# Fitting a helical minibinder to a bacterial response regulator

The chemical problem at this site is that greasy methionine, leucine and phenylalanine side chains lie among acidic residues and flexible loops. A binder has to cover nonpolar surface without leaving polar groups buried and unpaired. The target here was a bacterial response regulator, possibly just one domain of it, and the binder was a 65-residue minibinder.

Target sequence: MNHRILVIDDDPKILETCQMILAPETSKAGEELESMAGELFEEEVENGPDETLNIKFEVTTANEGKIGVDEVGKALQAEQPFTMAFVDIRMPYGIDGLETARQILSIDPDMEIIILTGYSDTPRQSMARQLGVSNFQLLKKPFDPDELMQMAQFLAHRHDMHQRRGEQSK

Starting binder: SIDLRAVYRRGLELARGEPTDAEFEEIFRDFERVLEQVAGDPSAANPFYRLKYVLRMKEARARAQ

A model of the two together, with the target as the first chain:
Amino acid sequence: MNHRILVIDDDPKILETCQMILAPETSKAGEELESMAGELFEEEVENGPDETLNIKFEVTTANEGKIGVDEVGKALQAEQPFTMAFVDIRMPYGIDGLETARQILSIDPDMEIIILTGYSDTPRQSMARQLGVSNFQLLKKPFDPDELMQMAQFLAHRHDMHQRRGEQSK
Amino acid sequence: SIDLRAVYRRGLELARGEPTDAEFEEIFRDFERVLEQVAGDPSAANPFYRLKYVLRMKEARARAQ
Repeated sequence: MNHRILVIDDDPKILETCQMILAPETSKAGEELESMAGELFEEEVENGPDETLNIKFEVTTANEGKIGVDEVGKALQAEQPFTMAFVDIRMPYGIDGLETARQILSIDPDMEIIILTGYSDTPRQSMARQLGVSNFQLLKKPFDPDELMQMAQFLAHRHDMHQRRGEQSK
Repeated sequence: SIDLRAVYRRGLELARGEPTDAEFEEIFRDFERVLEQVAGDPSAANPFYRLKYVLRMKEARARAQ
């Protein structure tokens, strides 16, 4: 299942790093490993592997808060919404990261939010008050590939579970 | 040096089964070695990160029982 990820940060290194980790160019080794997972899922044996193994990401980047918010609106209108947004807390021009995240949630309240912080002193409760929600995540820069991937997989899985709950109630 | 395909296949088999504590310990050691070997190739590393997540969740559920 493909999940669309939005990364909003004025630092081009962060944008590039997130894209390389979450949605890299495919190597021959990577292609072989993905094919192996697909082969095992096609068996008729019950209780196949966790659906998390099939999660793939597509990354869109924005270097300003307003550009990121516009991308959320366009994605929702095209019926291809983002699953999550990684939003840098400090962007020197335009709206800041918390205001960006607030506007994103006003457009698409089902999106998961991850705040990227380079400074750890801002209290989570203060951020929750500004965002109007408490279920966002924090990721401190610098982050390693394992941290980024585990965060993305966790939130994608949580988002899928929420969608199934809605479908089952129909 | 370490066989990526063999380690990945073993990890998939464990994800479908009920690994023992020893099997969890062994596969996570193998994943550490693989991830070091493929550090320059994120597309090869990412399948292992995804499978590691699945196996860690499975381990946590097994210990809660």

All structures and outcomes below came from computation, and real binding may differ. Each trial was compared with the reference, meaning the best design up to that point, which was replaced only when a variant improved on it.

## Helix 3 of the binder

In trial 1, the sequence containing R50S was predicted to bind the target more loosely. Serine removed a long, positively charged side chain from helix 3. Neither this variant nor the starting design could be placed reliably on the target, so no particular contact could be blamed.

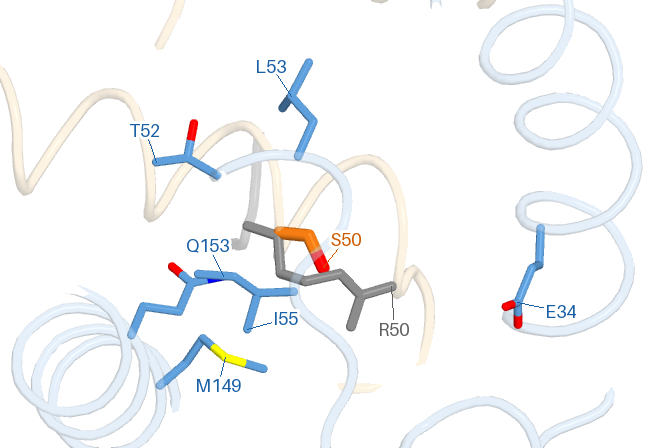
R50S near target E34, L53, I55 and Q153, with the old side chain gray, the new one orange and target residues blue. The close-ups each come from a single predicted structure, whose polar contacts are dashed; some don't hold up in repeat predictions, and the text doesn't count them.

Relative to the reference, Y49L in trial 2 gave a roughly equivalent predicted binder. An aromatic ring and its hydroxyl gave way to a smaller aliphatic group, but the binding position remained uncertain. The starting design stayed as the reference.

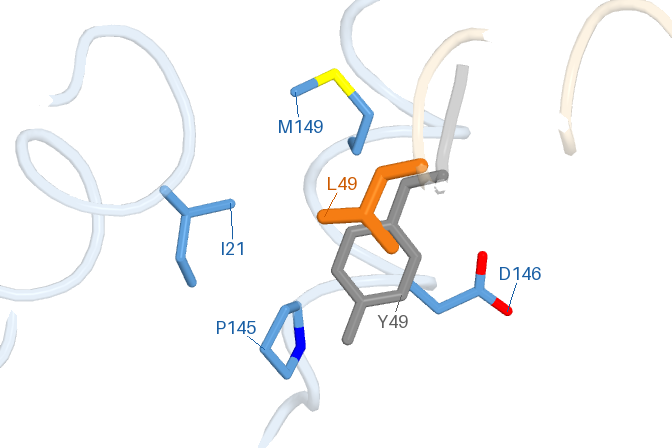
Y49L with target I21, P145, D146 and M149.

When P42W was modeled in trial 3, the complex was stabilized. The binder now had a well-defined position, with the tryptophan at the start of helix 3 lying against target M20, I21, P24 and P145. A broad ring plausibly suited this nonpolar patch and helped anchor the helix. This variant became the reference.

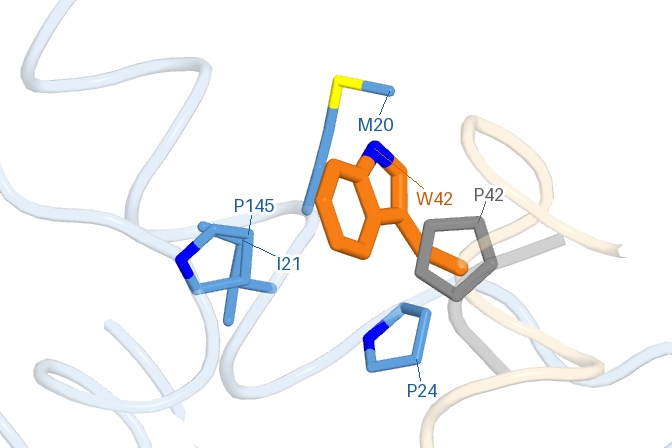
P42W with target M20, I21, P24 and P145.

Trial 4's R61N produced tighter predicted binding and was carried forward too. Neither arginine nor asparagine at this late position in helix 3 touched the target consistently, so the contacts did not explain the gain.

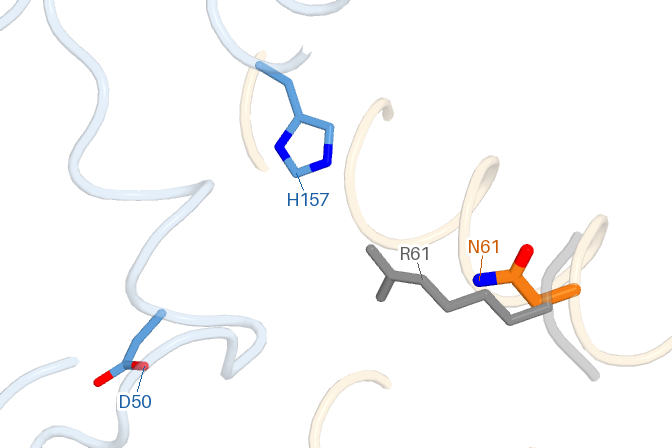
R61N with target D50 and H157.

## Helix 1 and the middle of helix 3

The trial 5 sequence, containing R9Y, A15R, R16Q and Y53V, was predicted to bind far more loosely. In the reference, binder R9 and R16 on helix 1 had rested against target M36 and F41, while A15 grazed target P49. Binder Y53 on helix 3 had covered target T52, Q150, Q153 and F154. The variant had no dependable placement. Shrinking that ring to valine could have been costly, but the four changes could not be separated.

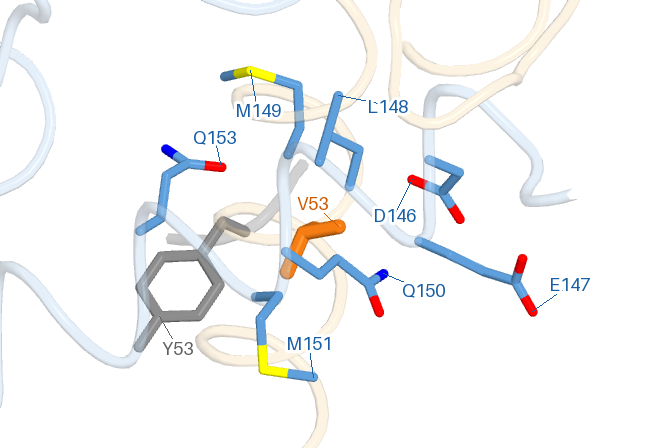
Y53V with target D146, M149, Q150 and Q153, the variant overlaid on the earlier design's pose.

Trial 6 combined R9E, L12Q, A15M and F48W, giving a much poorer predicted binder, again without a clear docking position. Binder L12 had nestled among target M36, A37, L40 and F41, and binder F48 had met target L33. Polar glutamine looked ill-suited to the greasy surface around position 12. However, the charge reversal at 9 and the added bulk at 15 and 48 were also possible causes.

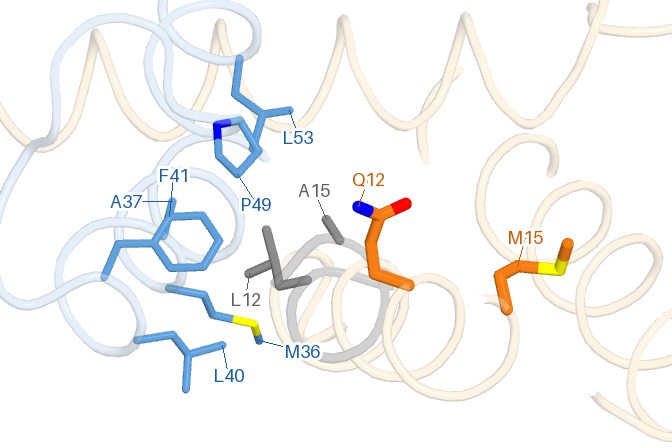
L12Q and A15M with target M36, A37, L40, F41 and P49, the variant overlaid on the earlier design's pose.

With V54I in trial 7, the modeled complex was destabilized. Valine on helix 3 had touched target P49, T52 and L53. Isoleucine kept the latter two but lost P49, and the hydrogen bond from binder R50's backbone to target Q153 disappeared. In this setting, the extra carbon may have nudged the helix out of place.

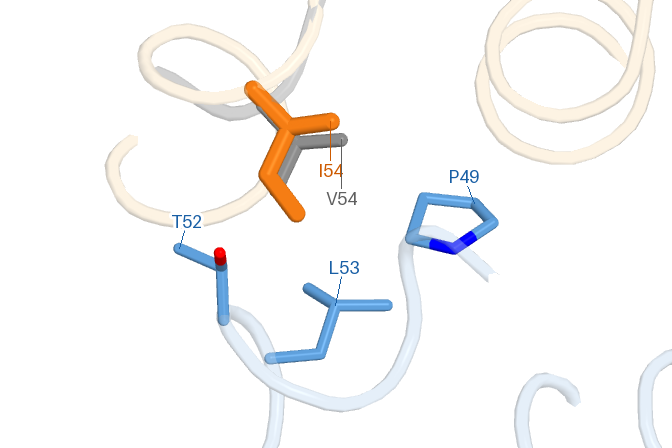
V54I with target P49, T52 and L53.

## Helix 3's first turns and neighboring surfaces

In trial 8, W42P and P47Q together produced tighter predicted binding. The restored proline at 42 kept target M20 and P24 but gave up I21 and P145. At 47, where proline had reached only target L33, glutamine also met G30 and E34.

The surrounding contacts rearranged as well. Binder L4 reached target L33, and binder D41 hydrogen-bonded to target S27. Binder S43 exchanged its hydrogen bonds to target E25 and S27 for contact with T26, while binder R50 lost a salt bridge to target E34. Proline fits a helix's first turn but disrupts backbone hydrogen bonding further in, which could explain why this arrangement worked. Neither change was tested alone on this reference, and both were carried forward.

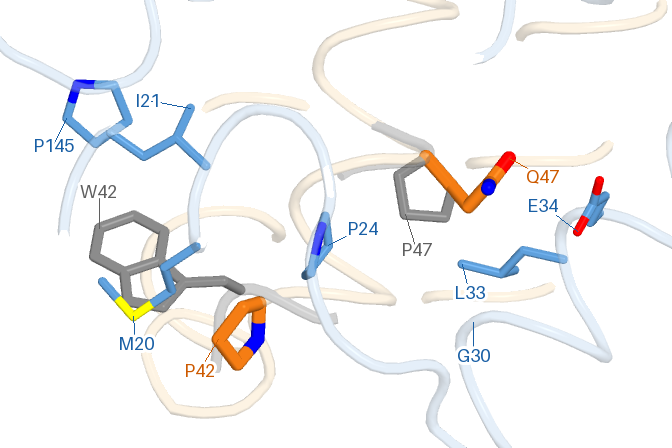
W42P and P47Q with target M20, P24, G30, L33 and E34.

The sequence containing R9L and L12M, in trial 9, was expected to bind more loosely. Binder position 9 still met target M36, and position 12 still met target M36, A37 and L40. Elsewhere, binder L4 lost target L33 and binder V54 lost target T52. The new side chains may have shifted the fit despite keeping the same neighbors.

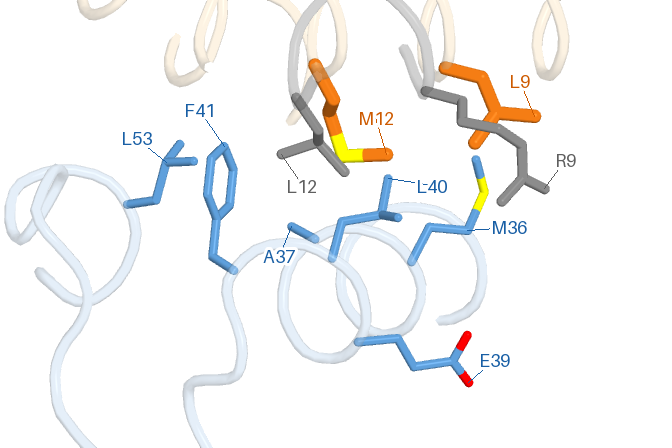
R9L and L12M with target M36, A37 and L40.

P42R alone made the trial 10 design a far poorer predicted binder. Arginine still touched target M20 and P24, but binder R16 lost its hydrogen bond to the target L40 backbone. Binder R50 and V54 also parted from target M149 and T52, respectively. Since proline and tryptophan had both served at 42, a likely problem was placing a charge against a nonpolar patch.

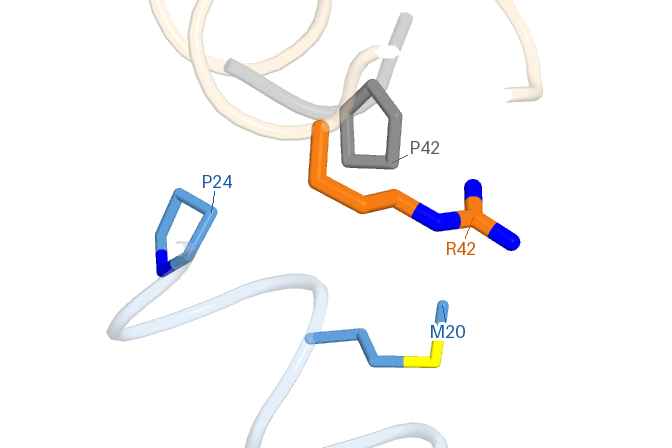
P42R with target M20 and P24.

When P42E, R50T, L51I and K52S were modeled in trial 11, the complex was greatly destabilized and had no reliable arrangement. Binder R50 had hydrogen-bonded to the backbone of target L53 and I55, although it also sat near positively charged target K56. Binder L51 had touched target L53, and binder K52 had formed a salt bridge with target D146. Threonine and serine were poor substitutes for those long polar side chains, and 42 again carried a charge, so several explanations fitted.

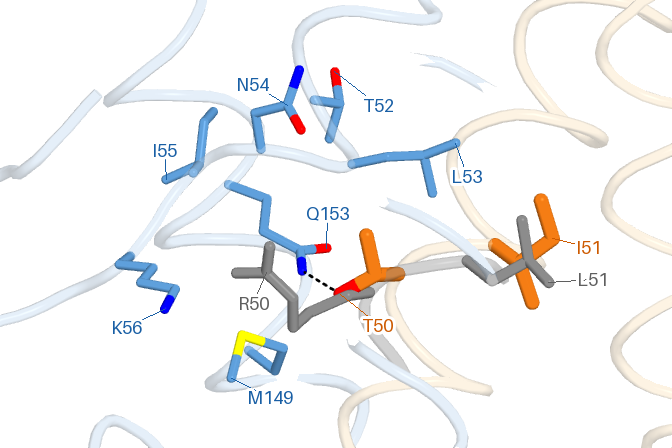
R50T and L51I with target L53, I55, K56, M149 and Q153.

Trial 12's P42I, A44K, Q47Y and Y49F produced much looser predicted binding, with no trustworthy placement. Binder A44 had brushed target S27, A29, G30 and L33, close to Q47's contacts with target G30, L33 and E34. Lysine and tyrosine may have crowded this corner. The set also removed the proline at 42 and the hydroxyl of binder Y49, which had lain against target P145, D146 and M149, so the cause stayed open.

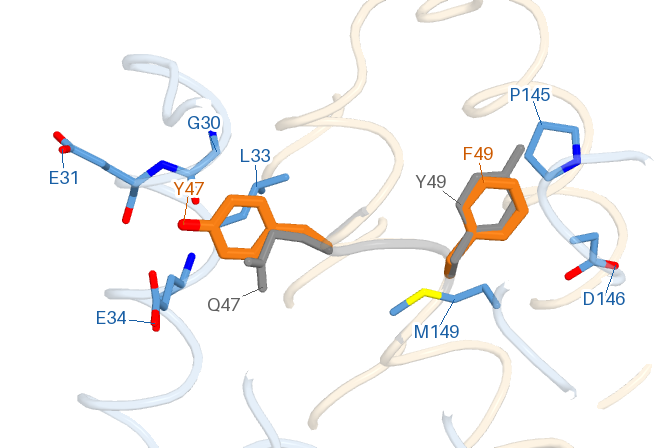
Y49F and Q47Y with target G30, L33, E34, P145, D146 and M149, the variant overlaid on the earlier design's pose.

The sequence containing A44V, Q47F, L51I and V54R in trial 13 was predicted to bind far more loosely. Valine at 44 made firmer contact with target A29 and L33, and the new residues at 47 and 51 kept their predecessors' partners. Arginine at 54 retained target L53 but lost P49 and T52, while binder R50's hydrogen bond to the target I55 backbone vanished. A long, charged residue may have fitted badly at 54, though it was never tested alone.

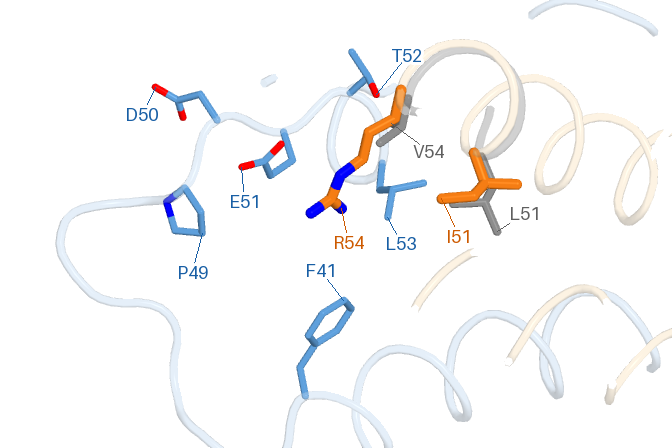
V54R and L51I with target P49, T52 and L53.

## The acidic edge and the hydrophobic face

Relative to the reference, still the trial 8 design, K52L made a poorer predicted binder in trial 14. Lysine's salt bridge with target D146 gave way to only a glancing contact from leucine. Binder R56 paired with D146 instead, and binder R16 lost its hydrogen bond to the target L40 backbone. The substitute salt bridge apparently did not compensate, suggesting that position 52 was well placed to supply the positive charge.

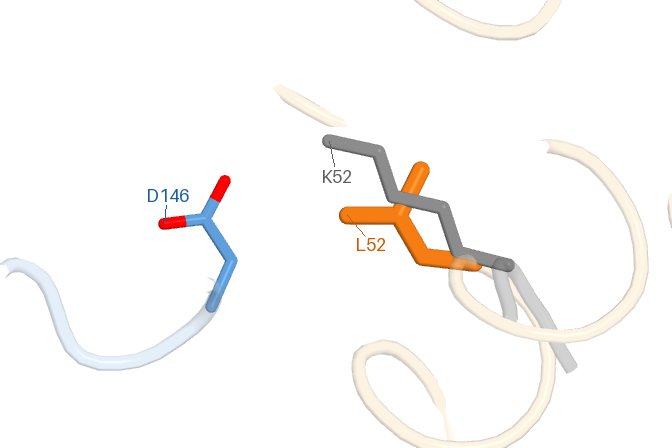
K52L with target D146.

When L12F was modeled in trial 15, the complex was destabilized. Phenylalanine kept target A37 and L40 and reached F41, P49 and L53, but lost M36. Binder Y8 gained target A37, whereas binder L4 lost target L33 and binder Q47 lost target G30. The ring may have wedged the surfaces apart elsewhere, offsetting its wider reach.

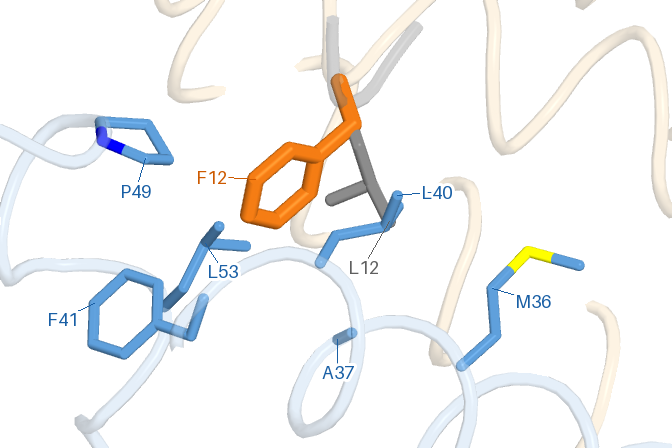
L12F with target M36, A37, L40, F41, P49 and L53.

Y8W in trial 16 produced about the same predicted binding. Tryptophan on helix 1 kept tyrosine's contacts with target L33 and M36 and added a hydrogen bond to the L33 backbone. Binder N46 also gained one to the target L22 backbone. New hydrogen bonds often just replace bonds to water, which may be why they brought no clear benefit. Y8 stayed.

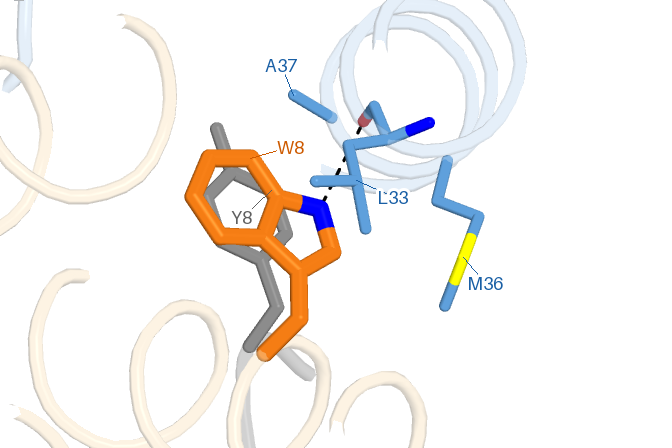
Y8W with target L33, M36 and A37.

The trial 17 sequence, containing P42I and A44H, was expected to bind much more loosely, and its position on the target became uncertain. Isoleucine replaced the proline beside target M20 and P24, while histidine put a ring where alanine had skimmed target A29, G30 and L33. As in trial 12, P42I came with a large residue at 44, so crowding could not be distinguished from loss of the proline.

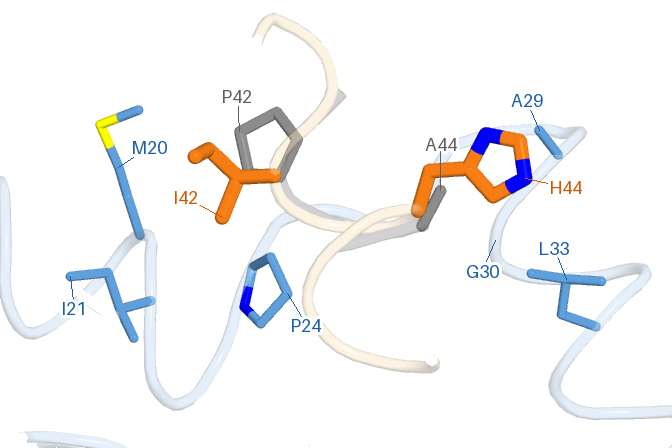
P42I and A44H with target M20, P24, A29, G30 and L33.

R16A left the trial 18 design a roughly equivalent predicted binder, and it was not adopted. Arginine had lain against target L40 and hydrogen-bonded to its backbone, whereas alanine only grazed target F41. That bond therefore seemed dispensable, and its loss was probably not the main problem in trials 10 and 14.

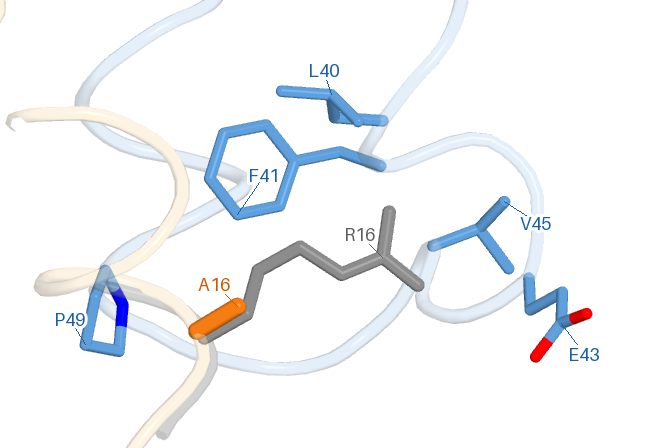
R16A with target L40, F41 and V45.

When L4Y, A44V, Y53F and V54I were modeled together in trial 19, the complex was stabilized. Tyrosine at 4 kept target L33, and valine at 44 settled against target A29 and L33. Phenylalanine at 53, lacking tyrosine's hydroxyl, kept target Q153 but traded T52, Q150 and F154 for L53, I55 and H157. Isoleucine at 54 kept target L53 and exchanged P49 and T52 for N54.

New hydrogen bonds joined binder N46 to the target L22 backbone, binder Y49's backbone to target Q153, and binder R50 to target N54. R50 let go of target L53, and binder Q47 lost target G30. No single change could take the credit. V54I had hurt on its own and A44V had belonged to a losing set, so their effects may have depended on the surrounding residues. All four changes were kept.

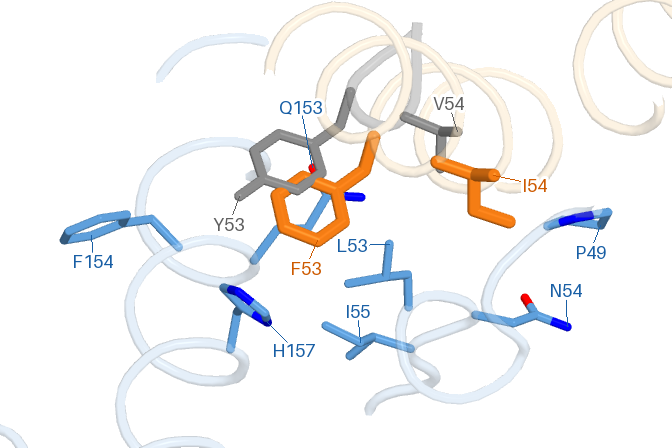
Y53F and V54I with target L53, N54, I55, Q153 and H157.

## The whole interface

The trial 19 design was the best overall, with a confidently modeled interface and far better predicted binding than the start. It differed from the start by L4Y, A44V, P47Q, Y53F, V54I and R61N.

Final binder: SIDYRAVYRRGLELARGEPTDAEFEEIFRDFERVLEQVAGDPSVANQFYRLKFILRMKEANARAQ

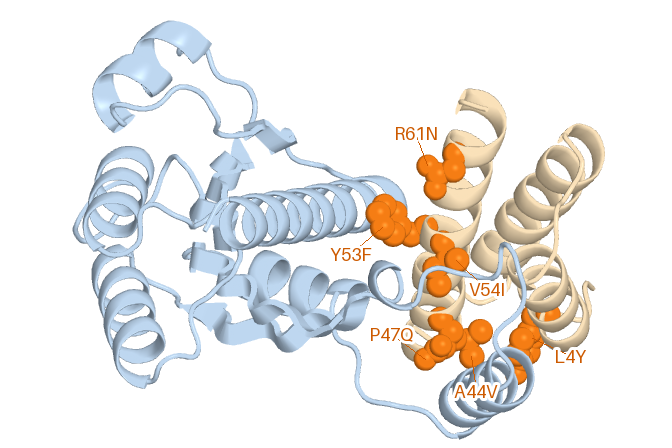
The final complex, with the target pale blue, the binder pale orange and side chains that differ from the start as orange spheres.

The predictions favored nonpolar cover for the target helix bearing L33, M36, A37 and L40. Binder Y4, Y8, L12 and F48 supplied much of it. Position 8 accepted tyrosine or tryptophan, while leucine at 12 fared better than phenylalanine, and R16 was replaceable by alanine.

At the start of helix 3, the favored designs had proline or tryptophan at 42 against target M20 and P24, alanine or valine at 44, and glutamine in place of proline at 47. Further along, they had an aromatic ring at 53 and a branched aliphatic residue at 54, with the best choice at 54 apparently depending on its neighbors. The favored polar partners were binder R50 for the target backbone around I55, and binder K52 for target D146.

The clearest things to avoid, according to the predictions, were arginine at 42 and removing the charge at 52. Large residues at 44, glutamine at 12 and arginine at 54 were also suspect, though they appeared only in combinations. Throughout, extra contacts at one position did not guarantee a better predicted fit for the whole binder.